User: A phenylalanine sits on a helix among acidic and oily side chains, at a site on a SWIM-type domain-containing protein from ladybird beetles (Coccinellidae). What does a minibinder need to fit there?

The target sequence: MNETFSFVMPLAFECLREAVQYYRIHQKFTEDHLDSLFDFYGNIFEGAIELLENYKITQYQTEDGLSKVYKVGNKKEQYTVYENINFCYCPVFRYQVLELHNCLTCKHILAVTVADAMGIVIKEIVTPSQMVEFLNGQLNHIIE

The starting binder, 64 residues long: MSERERRELARELDEVYERAVAAIEADPNSKSARVLRRMYERMARAFDEGNYSLAALYLRLLPR

Co-folded model of the target and the binder:
Amino acid sequence: MNETFSFVMPLAFECLREAVQYYRIHQKFTEDHLDSLFDFYGNIFEGAIELLENYKITQYQTEDGLSKVYKVGNKKEQYTVYENINFCYCPVFRYQVLELHNCLTCKHILAVTVADAMGIVIKEIVTPSQMVEFLNGQLNHIIE
Amino acid sequence: MSERERRELARELDEVYERAVAAIEADPNSKSARVLRRMYERMARAFDEGNYSLAALYLRLLPR
Repeated sequence: MNETFSFVMPLAFECLREAVQYYRIHQKFTEDHLDSLFDFYGNIFEGAIELLENYKITQYQTEDGLSKVYKVGNKKEQYTVYENINFCYCPVFRYQVLELHNCLTCKHILAVTVADAMGIVIKEIVTPSQMVEFLNGQLNHIIE
Repeated sequence: MSERERRELARELDEVYERAVAAIEADPNSKSARVLRRMYERMARAFDEGNYSLAALYLRLLPR
């Protein structure tokens, strides 16, 4: 099970990257993309789609564009997703991805990836000081 | 969602159903049959539950 997981993970992320790149250009997925995303991610992909409808995804970036972080959720329950990093503090990622290796990623990371390609993230510019607070997690830890 | 938008969504859902049936009849093991069946099931469930925004989101993702 863990050995199979290690072979599948790079392919699944390559598939996702190619699908979202195609979406950025063509504003749709192909049937092949959807078939592969459902095959690799299953219920996580479905959960990401539902998340896109139910919650706002906000991208915070510095004015120079060099640092970006995403916030997913609402004021009561919000998770931080970093650009190009497969990590989330949510229980599914901690338990099902990192500990048990039952899932490749969580719905928050997948939702950010798809939302960014769809152009539906809310973008906000922040100061370097505010960005440092996001990266240190101090403000979000207190609020969360 | 307006009454007009809901009726248009219902028509589009019926069109996806017809595409799914046609794909299944042509080859039930094809990628098209798998994708359309799964997408329709999710759209129809969302629509029946009154979550028209979610049904529309699934429709937006679906290739033509």

Expert: The structures here are modelled rather than measured, so every effect on binding is a prediction. The binder's second helix lies across target Glu31, Asp35 and that phenylalanine, Phe38. Its third helix covers target Phe29, Ile49, Glu53 and Met118. Each mutant is built on the current lead and compared with it, beginning with the starting design.

User: What happens with glutamine in place of Arg34, on the binder's second helix?

Expert: Computed binding goes down, and the edit is dropped. Arg34 forms a salt bridge with target Asp35, which neutral glutamine cannot do. That loss is a likely cause, though the mutant has no reliable bound structure to confirm it.

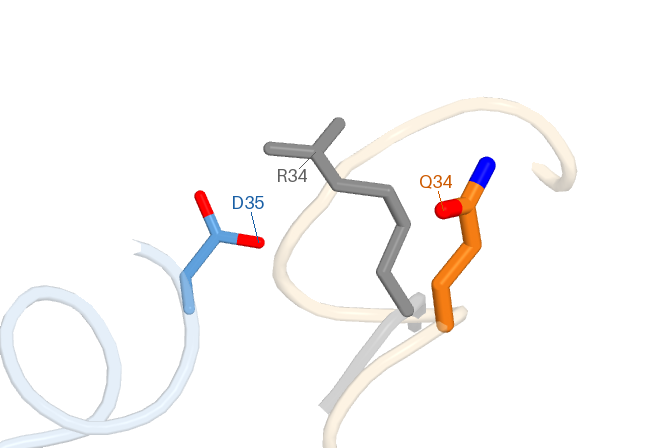
Glutamine in place of binder Arg34 beside target Asp35, with the old side chain gray, the new one orange and target residues blue. Dashes in these pictures mark polar contacts in a single prediction; the text follows the consensus of the predictions, so the two can differ.

User: And lysine in place of Arg19 on the first helix, with threonine in place of Ser32 on the second?

Expert: This mutant is inferior by the score, so neither edit stays. Ser32 hydrogen-bonds to target Glu31, which Arg19 only grazes. Threonine's extra methyl or lysine's shorter reach might disturb that arrangement, but the mutant's placement is uncertain and the two effects cannot be separated.

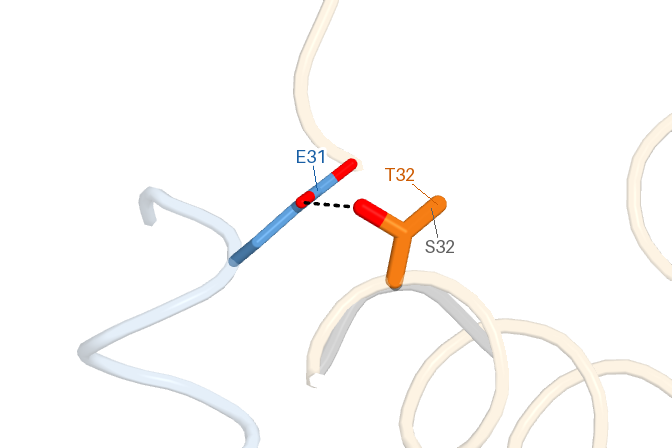
Threonine in place of binder Ser32, with target Glu31.

User: How about phenylalanine in place of Leu54, on the third helix?

Expert: It is predicted to impair binding, so leucine remains. Leu54 rests against target Ile49, Glu50 and Glu53. A rigid ring may be too bulky for that stretch of helix, although where it would sit is unresolved.

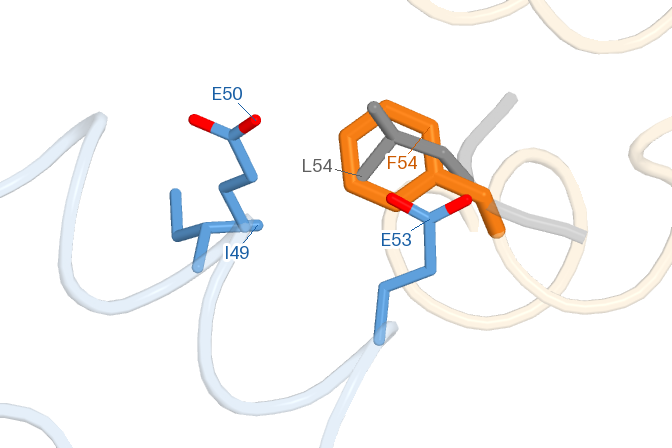
Phenylalanine in place of binder Leu54, near target Ile49, Glu50 and Glu53.

User: Further along that helix, what does tyrosine in place of Leu61 do?

Expert: Computed binding falls, and the starting design is still the current lead. Leu61 nestles among target Phe29, Ile49 and Met118, all hydrophobic. No dependable complex emerges with tyrosine, whose larger ring and polar hydroxyl plausibly suit this oily patch less well.

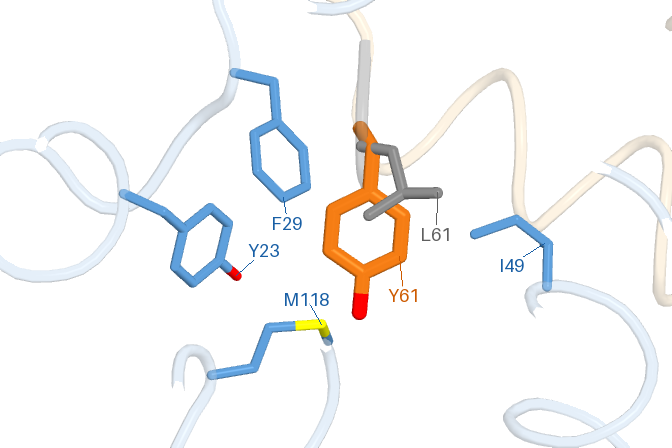
Tyrosine in place of binder Leu61, with target Tyr23, Phe29, Ile49 and Met118.

User: What about valine in place of Lys31, on the second helix?

Expert: This edit is predicted to improve binding, and the mutant becomes the current lead. Lysine makes a salt bridge with target Asp32 and leans on Asp35. Valine gives up the bridge but fits against target Glu31, Asp32 and Asp35, while binder Leu57 loses touch with target Leu52. Even acidic residues offer carbon atoms to pack against, and a compact fit seems to be worth more here than the charge pair.

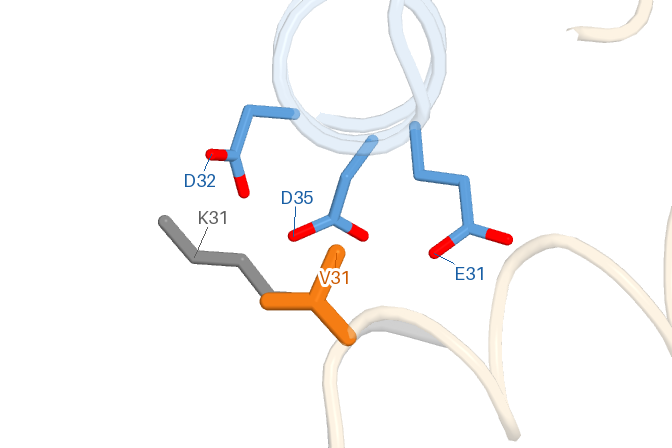
Valine in place of binder Lys31, beside target Glu31, Asp32 and Asp35.

User: With Val31 kept, how does tyrosine in place of Leu54 fare?

Expert: It is inferior by the score and is set aside. In the current lead, Leu54 lies against target Glu50 and Glu53. Tyrosine, like phenylalanine, leaves the binding arrangement uncertain, which supports the idea that an aromatic ring fits poorly here.

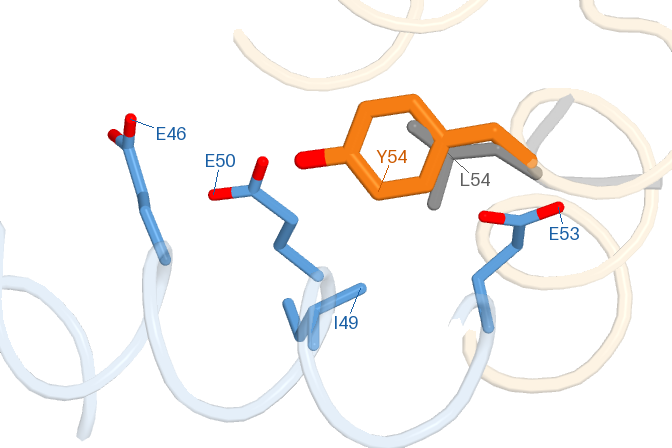
Tyrosine in place of binder Leu54, with target Glu46, Ile49, Glu50 and Glu53.

User: And tyrosine in place of Arg42, on the second helix?

Expert: Computed binding is about the same, so arginine stays. Arg42 packs against target Glu46 and forms a salt bridge with it. Tyrosine keeps the packing, makes a hydrogen bond instead and also reaches target Phe38, while binder Met39 loses contact with target Leu34. The gains and losses appear to cancel.

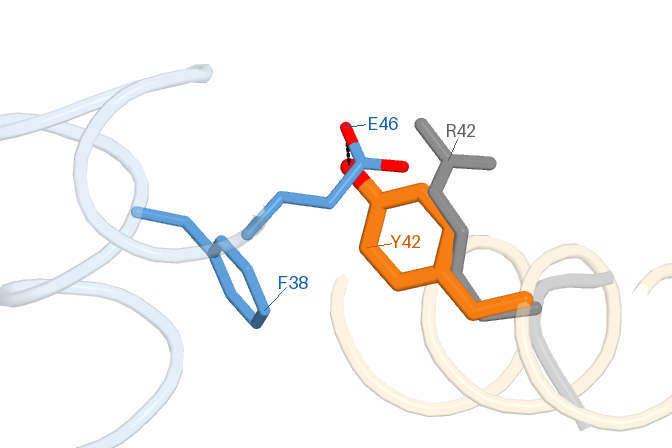
Tyrosine in place of binder Arg42, near target Phe38 and Glu46.

User: What comes of isoleucine in place of Arg19?

Expert: Computed binding goes down sharply, and the edit is discarded. In the current lead, Arg19 reaches from the first helix to form a salt bridge with target Glu31. Isoleucine has neither the length nor the charge for that, which may explain the drop, though the mutant cannot be placed with confidence.

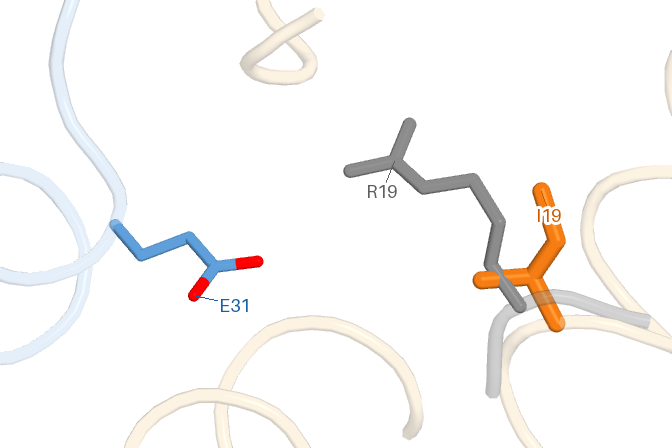
Isoleucine in place of binder Arg19, with target Glu31.

User: Suppose the binder has histidine in place of Tyr40 on the second helix, and glutamine in place of Pro63 in its tail?

Expert: The pair is predicted to impair binding greatly, and neither is kept. Tyr40 has no lasting contact with the target, whereas Pro63 sits against target Phe29, Thr30 and Glu31. Histidine might unsettle the binder's own fold, or glutamine might fit poorly at the tail. With two edits and no trustworthy complex, the cause stays open.

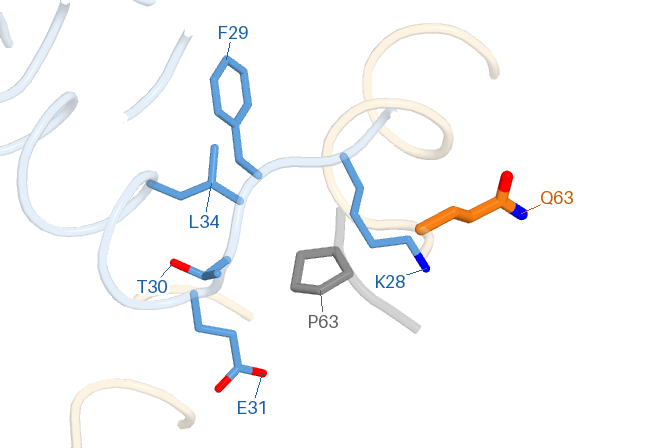
Glutamine in place of binder Pro63, with the mutant laid onto the earlier design's pose near target Phe29, Thr30 and Glu31.

User: What does tyrosine in place of Val31 do?

Expert: That mutant is far inferior by the score, so valine stays. Val31 fits against target Glu31, Asp32 and Asp35, while tyrosine yields no convincing bound arrangement. Since valine outranks both lysine and tyrosine, the position seems to prefer a short side chain.

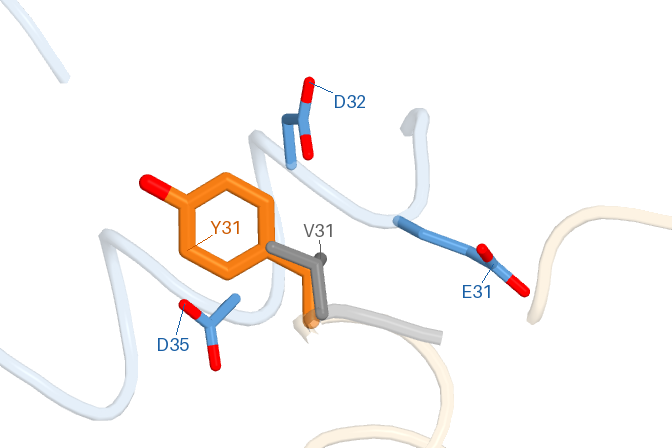
Tyrosine in place of binder Val31, beside target Glu31, Asp32 and Asp35.

User: And methionine in place of Leu57, on the third helix?

Expert: Predicted binding is essentially unchanged, and the current lead keeps leucine. Leu57 touches target Ile49 and Glu53. Methionine retains Glu53 but exchanges Ile49 for target Leu52 and Met118, and binder Pro63 slips away from target Phe29. One set of hydrophobic contacts apparently substitutes for another.

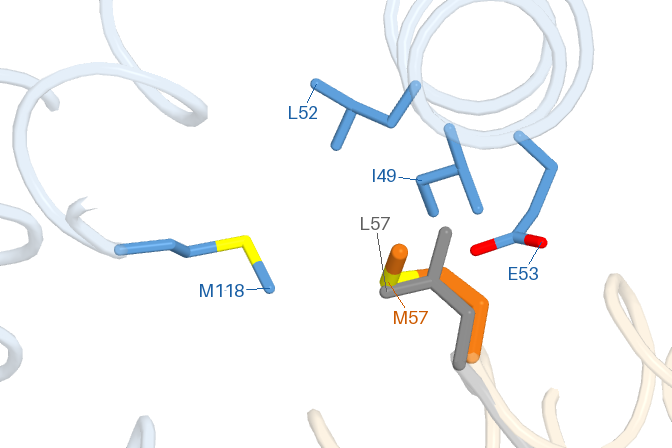
Methionine in place of binder Leu57, among target Ile49, Leu52, Glu53 and Met118.

User: Next door, what about glutamate in place of Tyr58?

Expert: Computed binding goes down, so the edit is not carried forward. Both side chains touch target Ile49. Elsewhere, binder Arg42 gains a salt bridge with target Glu50, binder Leu57 shifts from target Ile49 to Leu52, and binder Met39 loses target Leu34. The likely cost is trading a ring for a negative charge near target Glu46 and Glu50.

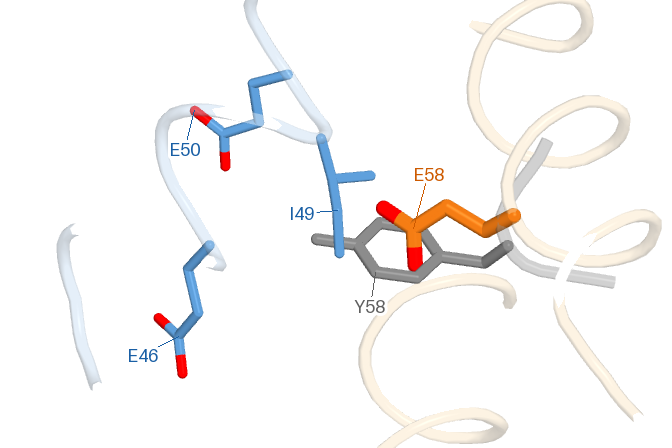
Glutamate in place of binder Tyr58, near target Glu46, Ile49 and Glu50.

User: How does arginine in place of Asn51 fare, in the loop between the second and third helices?

Expert: It is far superior by the score and joins Val31 in the current lead. Asn51 makes no consistent contact, but arginine lies along target Glu53 and forms a salt bridge with it. Binder Arg60 also gains a backbone hydrogen bond to target Tyr23, binder Leu57 moves from target Ile49 to Leu52, and binder Ser53 loses its hydrogen bond to target Glu53. A long, positive side chain probably lets the loop reach an acidic surface that asparagine cannot.

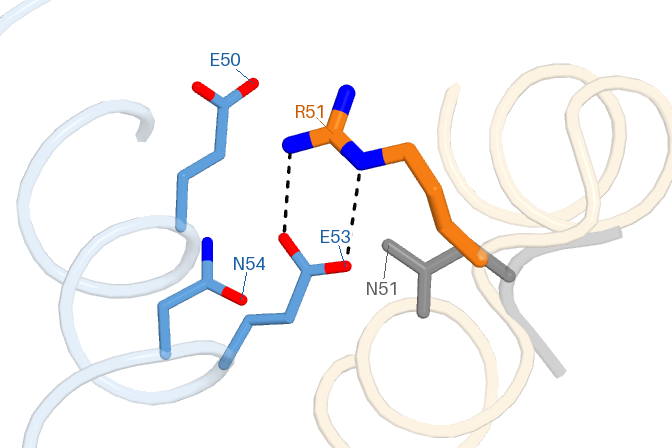
Arginine in place of binder Asn51, with target Glu50, Glu53 and Asn54.

User: What happens with tryptophan in place of Tyr58?

Expert: Computed binding goes up, and this mutant takes over as the current lead. Tyrosine touches only target Ile49, whereas tryptophan spans target Phe38, Phe45, Glu46 and Ile49. Taken with the glutamate result, this suggests that the position rewards a broad, mostly nonpolar surface able to reach the two phenylalanines.

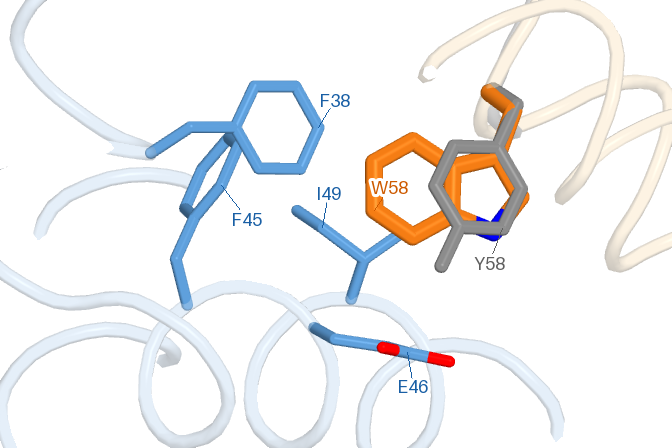
Tryptophan in place of binder Tyr58, among target Phe38, Phe45, Glu46 and Ile49.

User: And aspartate in place of Leu61?

Expert: It is predicted to impair binding severely, so leucine is retained. Leu61 contacts target Phe29, Ile49 and Met118, and its backbone hydrogen-bonds to that of Phe29. The mutant's position is unresolved, but burying a charge there should be costly. Both this and the tyrosine result point to a patch that prefers a medium-sized, nonpolar side chain.

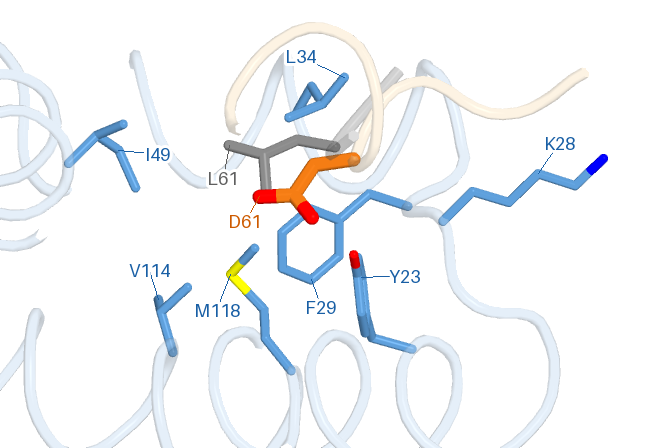
Aspartate in place of binder Leu61, with the mutant laid onto the earlier design's pose near target Phe29, Ile49 and Met118.

User: What about arginine in place of Ser53 on the third helix, together with glycine in place of Pro63?

Expert: Together they are predicted to improve binding, and both enter the current lead. Binder Ser53 only brushes target Glu53, while arginine hydrogen-bonds to that residue's backbone. Pro63 rests on target Thr30, whereas glycine just skims target Gln27 and Lys28, and binder Leu62 gains contact with target Leu34. The new hydrogen bond or a more flexible tail could be responsible, but neither edit appears alone.

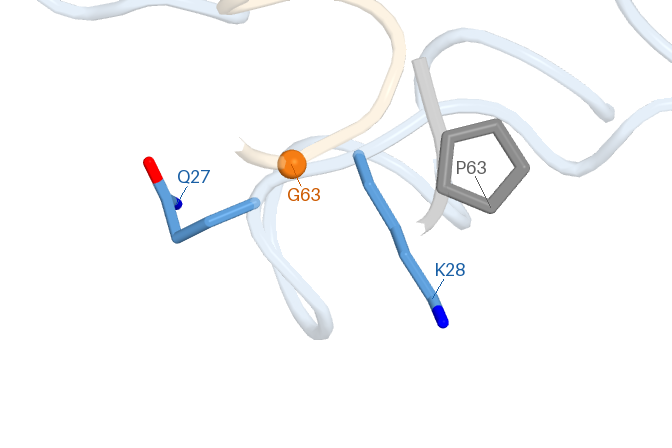
Glycine in place of binder Pro63, with the old binder laid onto the new pose near target Gln27 and Lys28.

User: What does glutamine in place of Arg60 do, on the third helix?

Expert: The mutant is about level by the score, so arginine stays. Both residues hydrogen-bond through their backbone to target Tyr23 and lie against target Met118. Only arginine also bonds to the backbone of Met118, so that bond seems to add little.

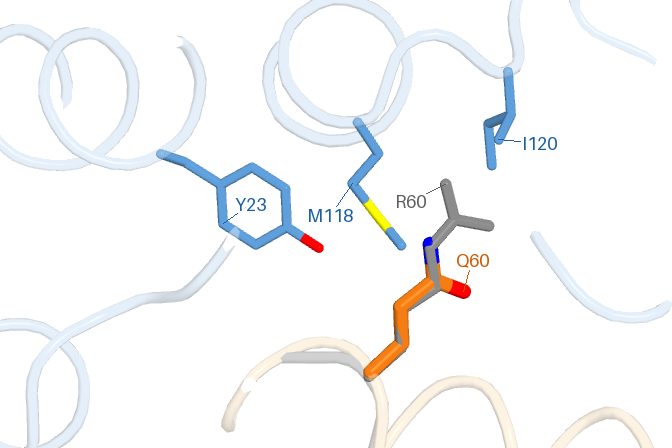
Glutamine in place of binder Arg60, with target Tyr23, Met118 and Ile120.

User: Which design comes out best overall?

Expert: The one carrying Val31, Arg51, Arg53, Trp58 and Gly63. It is far superior to the starting design by the score, and its interface is predicted with confidence.

Its sequence: MSERERRELARELDEVYERAVAAIEADPNSVSARVLRRMYERMARAFDEGRYRLAALWLRLLGR

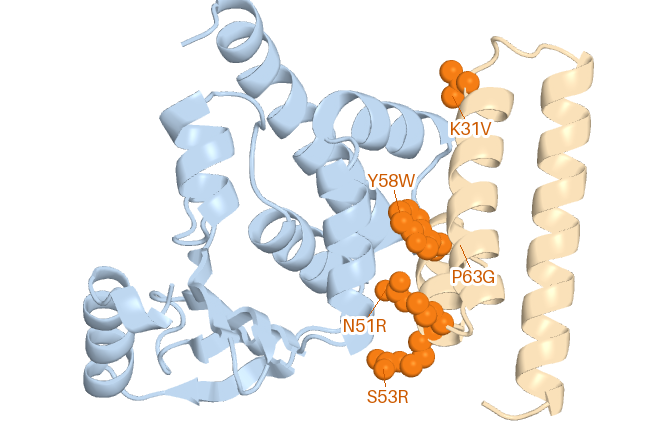
The whole final complex, with the target pale blue, the binder pale orange and the side chains that differ from the start as orange spheres.

User: So what does this target want from a binder?

Expert: The predictions favor a hydrophobic center with closely matched shapes. That means tryptophan at binder position 58 against target Phe38, Phe45 and Ile49, leucine at 61 against target Phe29, Ile49 and Met118, and leucine at 54. Compact valine at binder position 31 suits the surface formed by target Glu31 and Asp35.

Around that center, they favor arginines facing acids: binder Arg51 with target Glu53, and binder Arg34 with target Asp35. Binder Arg19 is also worth keeping, although its bridge to target Glu31 is not among the final contacts. Binder Arg53 and Gly63 are supported only as a pair. There is latitude for tyrosine at binder position 42, methionine at 57 and glutamine at 60.

On the binder, the predictions disfavor aromatic rings at 54, tyrosine at 31 or 61, acidic side chains at 58 or 61, and loss of the positive charge at 19 or 34.